# Minibinder mutations at the mouse interleukin-15 interface

The starting design is a 93-residue minibinder that sets three helices against a largely acidic face of mouse interleukin-15 (IL-15). All structures and binding outcomes here come from a prediction model, not from measurement.

Target sequence: NWIDVRYDLEKIESLIQSIHIDTTLYTDSDFHPSCKVTAMNCFLLELQVILHEYSNMTLNETVRNVLYLANSTLSSNKNVAESGCKECEELEEKTFTEFLQSFIRIVQMFINTS

Starting binder: VTTFRVSARSARRFFRRFLRRASSISELPDFYIRRFAKFLLKEYLEATGEDASSEDAARLYRERKAELISLAKRVLAAIFGGEEEVEVELAAD

In silico complex, binder last:
Amino acid sequence: NWIDVRYDLEKIESLIQSIHIDTTLYTDSDFHPSCKVTAMNCFLLELQVILHEYSNMTLNETVRNVLYLANSTLSSNKNVAESGCKECEELEEKTFTEFLQSFIRIVQMFINTS
Amino acid sequence: VTTFRVSARSARRFFRRFLRRASSISELPDFYIRRFAKFLLKEYLEATGEDASSEDAARLYRERKAELISLAKRVLAAIFGGEEEVEVELAAD
């Protein structure tokens, strides 16, 4: 569920205090509720970059768990059609810290609206 | 048509570990190719000397996505083939 996703994202925030991550990621800082599923999918795609670029076991385990939980929870929204939403590559690149902060905000929105 | 150059060094810095480990374009996930296509658009905009806003760059990517992805695939194939620099052409509007 989205509460478990938030906990894991907060764990990642803590982990990166001791792990140097200089990757920037496409980040939707101003997502509209009408594009929330599109925006969430972009967060999940961008998070996969971390798995490809870093080899820290605890970080990657936690990232894989976020991806698993979020994709499982999103599968109940398959029939929602969203139009007029930005593609992931249209988003601004942000630091990984800024990316995580925005990711936590959209997860909180999903928690609040379920 | 605008011509600009993309170095293998720039591409490797962009994709750090993954591009250095991959041996062919078929090993790259589609989202990596899309990220590289956006990188090419940024290189094009720098080469033309335009100070495009992030909104303008986003619009250009959306309008020319198929062309940029095709170009990204050709550039990446050349880099995997051992080229140190790739000369790239992108049609002007």

Binder helix 2 occupies the middle of the site. Its R35 forms a salt bridge with target E46, hydrogen-bonds to the backbone of target T24 and lies against target Y26 and V49. Helix 1 covers target H52 and E53, while helix 3 follows the target loop carrying E87, E89 and E90.

Each mutant is made from, and compared with, the parent, meaning the best design so far. Residues belong to the binder unless marked as the target's.

## Helix 2 and its flanks

F18→N, R34→Y and Y61→K together give a predicted loss. In the parent, F18 rests on target H52, and R34 and Y61 both lean on target E89, with R34 also pairing with its charge. Tyrosine cannot supply that salt bridge, which may matter, but the mutant has no reliable pose to confirm it.

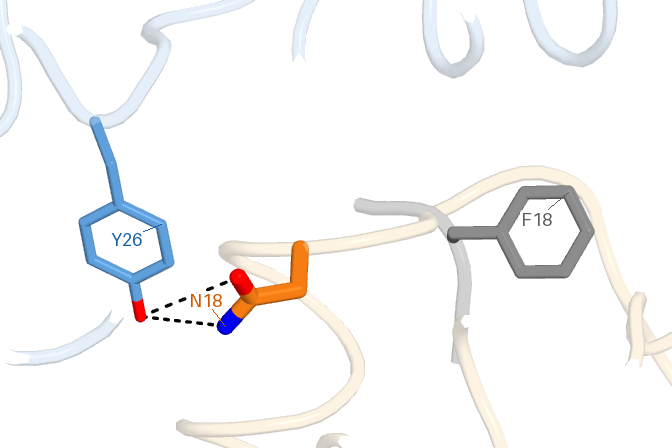
F18→N near target Y26, with the parent overlaid on the new pose, the old side chain in gray, the new one in orange and the target in blue. In every panel, a dashed line is a polar contact in that particular model; the discussion ignores those that don't recur across predictions.

With R9→E, R16→E and K42→E, predicted affinity is about the same, and the parent stays. Position 9 has no steady contact either way. R16 and K42 give up salt bridges to target D22 and E93, respectively, while R17 gains bridges to target D22 and E53, which may compensate.

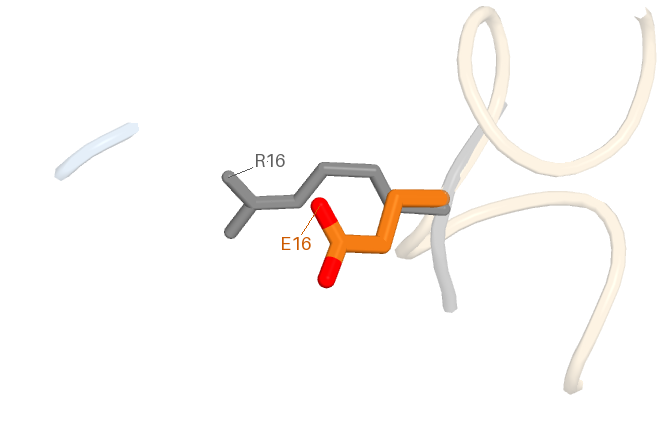
R16→E, with the parent overlaid on the new pose and no target residue close enough to draw.

P29→N, R35→W, K38→R and A58→K bring a large predicted loss. Beforehand, P29 grazes target H52, K38 meets target Y26 and E89, and A58 sits against target E90. The mutant cannot be placed confidently. R35→W is a plausible cause, since a bulky, neutral indole cannot replace arginine's charge pairing with target E46.

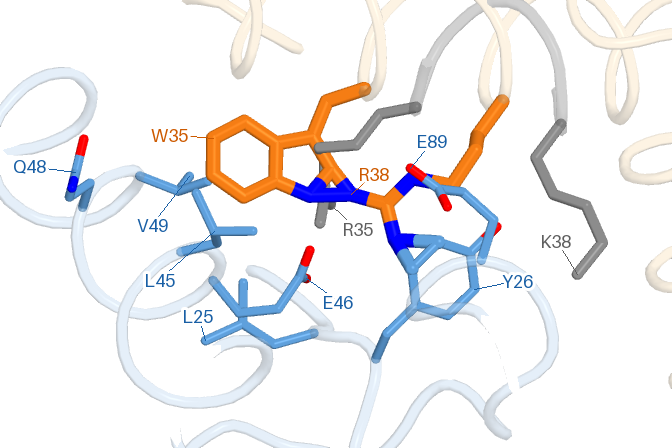
R35→W and K38→R among target L25, Y26, L45, E46, Q48, V49 and E89.

R17→G, K38→R and A91→D yield a slight predicted gain, and all three carry forward. R38 keeps lysine's hydrogen bond to the backbone of target E89 and its contact with target Y26, and adds packing against target E89. G17 retains a backbone hydrogen bond to target E53 but loses arginine's other contacts. D91 has no steady partner, while S54 gains a hydrogen bond to target E92. No single mutation can be credited.

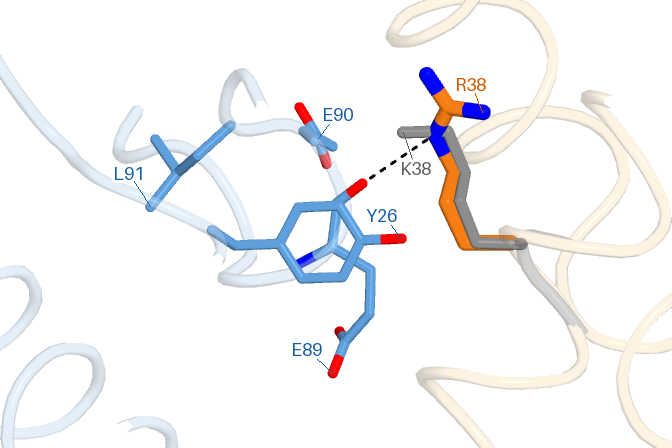
K38→R beside target Y26, E89, E90 and L91.

## Around the target helix from L45 to E53

Predicted affinity is much lower with R16→Y, F31→I, R34→K and R62→E. The three parent arginines form salt bridges with target D22, E89 and E90, respectively, and F31 covers target L45 and Q48. No dependable pose emerges. Glutamate at 62 could repel target E90, and isoleucine may fill the ring's space poorly.

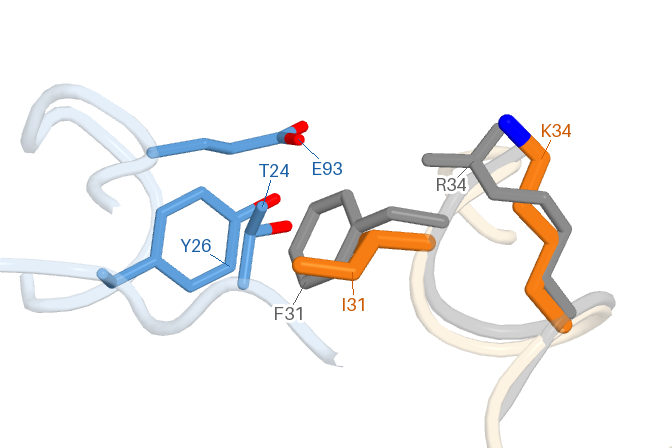
F31→I and R34→K with target T24, Y26 and E93, the parent overlaid on the new pose.

R16→P, F18→A and A52→Q leave predicted affinity essentially unchanged and are not kept. P16 loses the salt bridge to target D22, A18 trades packing on target H52 for a backbone hydrogen bond to target E53, and position 52 remains without a steady contact. P29 settles against target H52 and F31 against target V49, perhaps offsetting the losses.

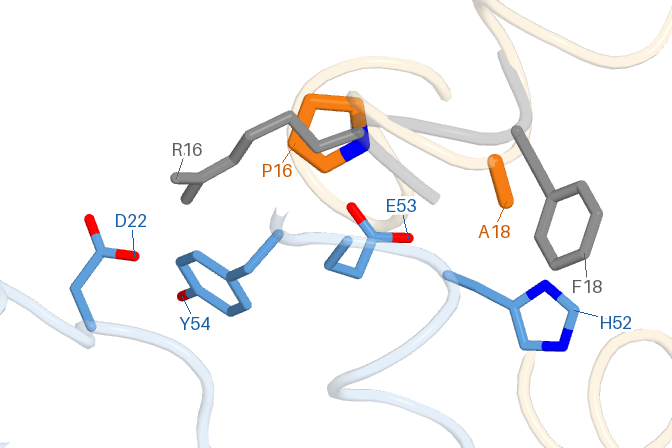
R16→P and F18→A near target D22, H52, E53 and Y54.

A predicted loss follows F14→R, R35→Y and Y61→H. F14 only brushes target Y26 and E93 in the parent, whereas R35 holds its central network and Y61 lies on target E89. The new pose is uncertain, but a second aromatic replacement at 35 again suggests that a ring is a poor substitute for arginine there.

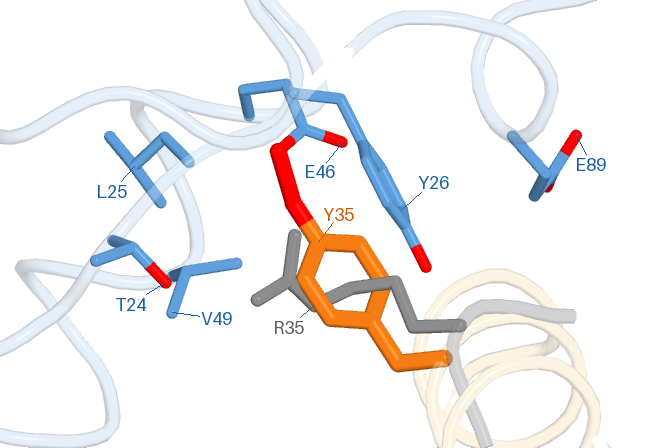
R35→Y among target T24, L25, Y26, E46, V49 and E89.

## Helices 1 and 3 on either side of the site

G17→R and S54→H make predicted affinity slightly higher, and this mutant becomes the parent. The restored R17 again packs against target E53 and hydrogen-bonds to target S55. Where serine contacts only target E92, H54 lies across target L91 and E92 and hydrogen-bonds to the backbone of target E90. An imidazole offers both a flat face and a hydrogen-bond donor, which may suit this loop, though either mutation could be responsible.

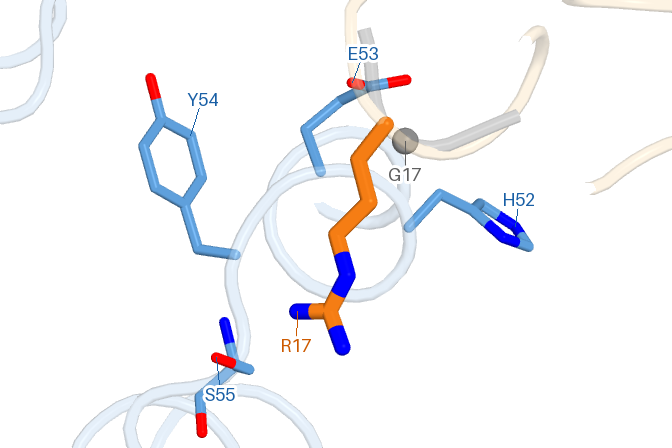
G17→R beside target H52, E53, Y54 and S55.

For R35→I, H54→I and Y61→R, the predicted loss is large. Isoleucine's side chain can make neither the polar bonds of R35 nor the hydrogen bond of H54, and the ring resting on target E89 also disappears. Without a trustworthy pose, these remain possible explanations.

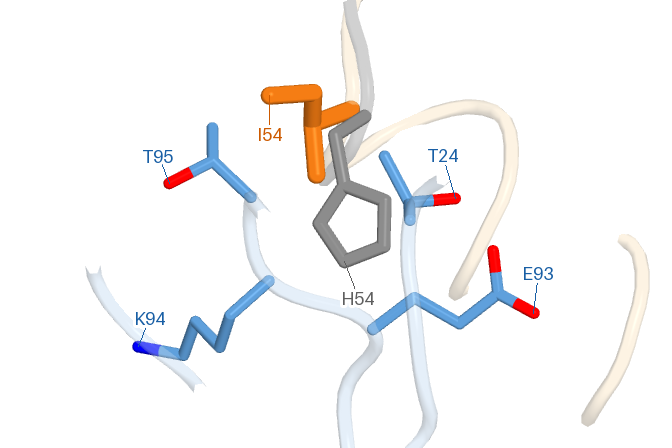
H54→I with target T24, E93, K94 and T95, the parent overlaid on the new pose.

Predicted affinity is lower after R17→S, F31→L and H54→S. S17 makes several hydrogen bonds to target E53 but no longer packs against it. L31 only skims target L45 and Q48, which phenylalanine covers, and S54 has no steady hold on the target loop. The extra hydrogen bonds apparently do not make up for the contacts lost with three smaller side chains.

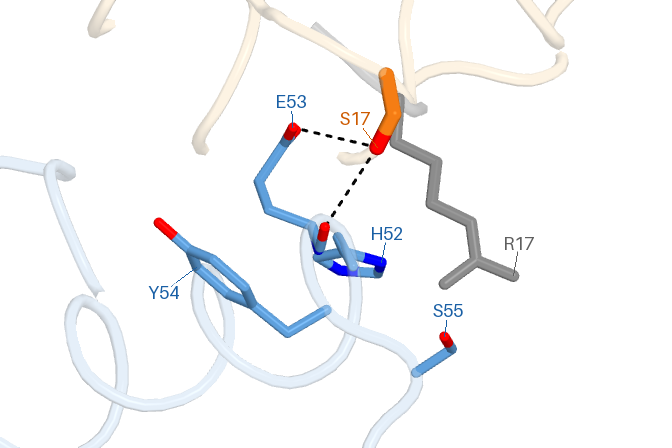
R17→S beside target H52, E53, Y54 and S55.

## Target Y26, H52 and the acidic loop

Combining F18→A, R38→K, H54→S and K73→R produces a predicted loss. A18 exchanges contact with target H52 for a backbone hydrogen bond to target E53. K38 keeps the bond to the backbone of target E89 but lacks arginine's packing, and position 73 has no steady contact. S54 scarcely reaches target E92, so losing histidine's grip on the loop is a likely contributor.

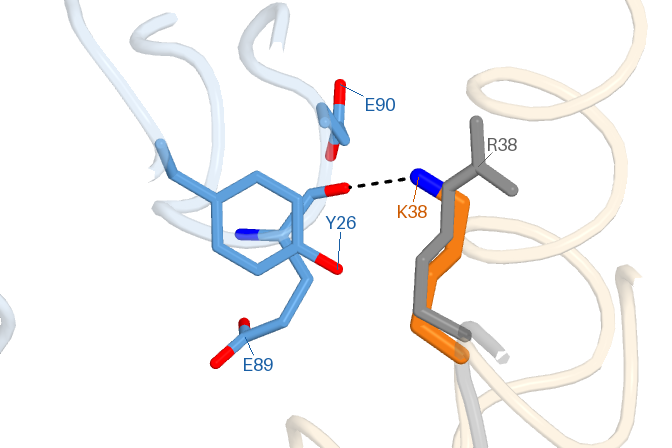
R38→K near target Y26, E89 and E90.

With F18→Y, Y32→R and H54→Y, predicted affinity is lower. Y18 adds a hydrogen bond to target H52. R32 turns a hydrogen bond with target E53 into a salt bridge but gives up packing on target H52. Binder Y54 still touches target E92, yet misses target L91 and the backbone of target E90, suggesting that a ring alone does not reproduce histidine's fit.

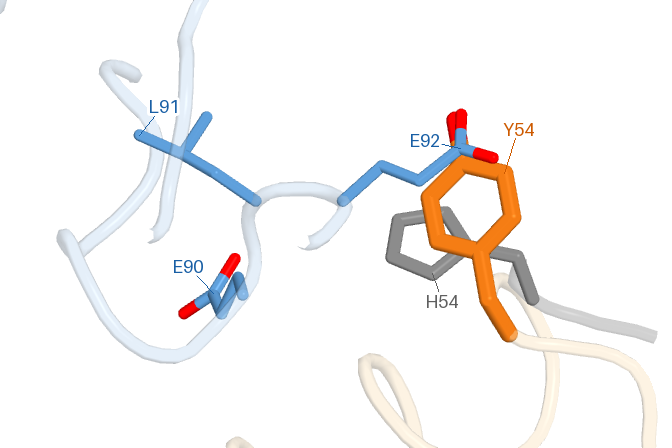
Binder H54→Y beside target E90, L91 and E92.

F18→A, R38→K, binder E46→R and A57→S make no appreciable difference to predicted affinity, so the parent remains. A18 is left barely in reach of target H52 and E53, and K38 keeps only its bond to the backbone of target E89. Binder positions 46 and 57 have no steady contacts before or after. R16 and R17 now lean on target Y54, possibly balancing the lost packing.

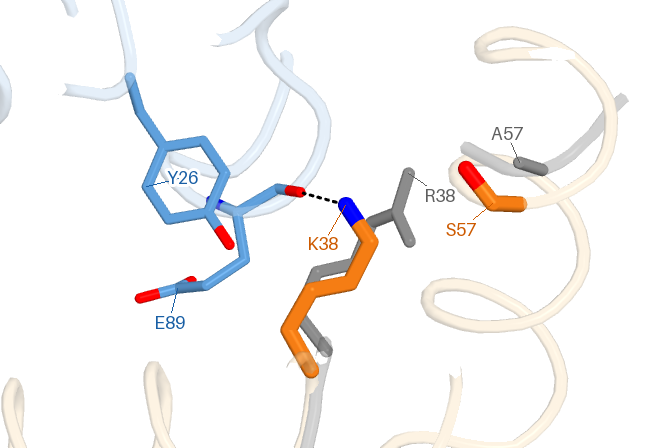
R38→K and A57→S with target Y26 and E89.

R38→K, H54→S and Y61→W result in a predicted loss. W61 gains a hydrogen bond to target E87 and spreads over target E89 and E90, but A58 loses its contact with target E90. K38 leaves target Y26, and S54 lets go of the loop. Tryptophan's extra contacts seem insufficient to cover these losses.

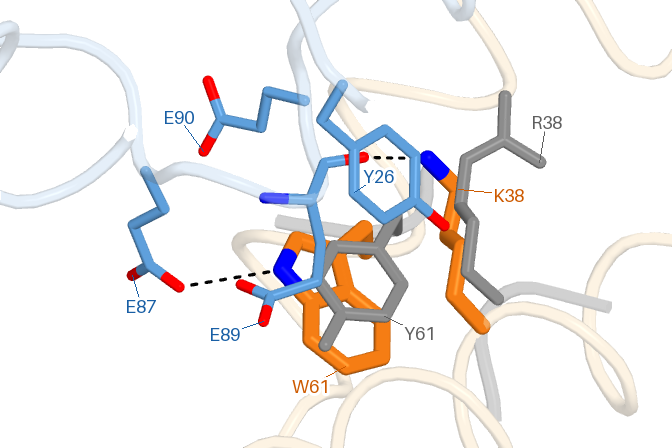
R38→K and Y61→W among target Y26, E87, E89 and E90.

F14→K, F18→A, R38→K and K73→R give a predicted gain, and all four are kept. F14 has no steady contact in the parent, whereas K14 forms a salt bridge with target E93. A18 and K38 again shed packing, and R73 has no steady partner. R17 loses its backbone hydrogen bond to target E53 but gains a salt bridge to target D22 and contact with target Y54. The other three mutations appear earlier without a gain, which points to K14's charge pairing, although no mutant isolates it.

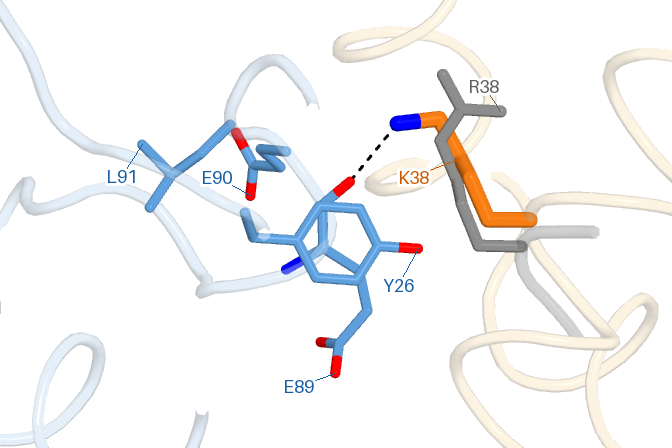
R38→K beside target Y26, E89, E90 and L91.

## The whole interface

This last mutant is the best design, with predicted affinity far higher than the start's and a modelled interface of moderate confidence. It differs from the start by F14→K, F18→A, S54→H, K73→R and A91→D.

Final binder: VTTFRVSARSARRKFRRALRRASSISELPDFYIRRFAKFLLKEYLEATGEDASHEDAARLYRERKAELISLARRVLAAIFGGEEEVEVELDAD

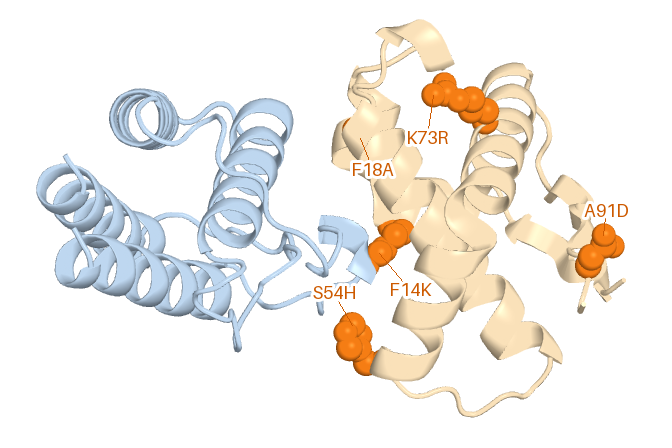
The final complex, with IL-15 in pale blue, the binder in pale orange and side chains that differ from the start as orange spheres.

The predictions favor positive side chains facing the target's acids, supported by well-placed rings. At the center, they favor R35 against target E46, with F31 and Y32 along the target helix. On the acidic loop, they favor R34 and Y61 at target E89, H54 across target E90 to E92, and probably K14 at target E93. R62 and K65 add salt bridges to target E90 and E87. Positions 16 and 18 appear more tolerant, and position 38 accepts lysine or arginine.

The changes to avoid are replacing R35 with a hydrophobic or aromatic residue, swapping F31 for an aliphatic one, and substituting R34, H54 or Y61. Every mutant that does so shows a predicted loss, though always alongside other mutations.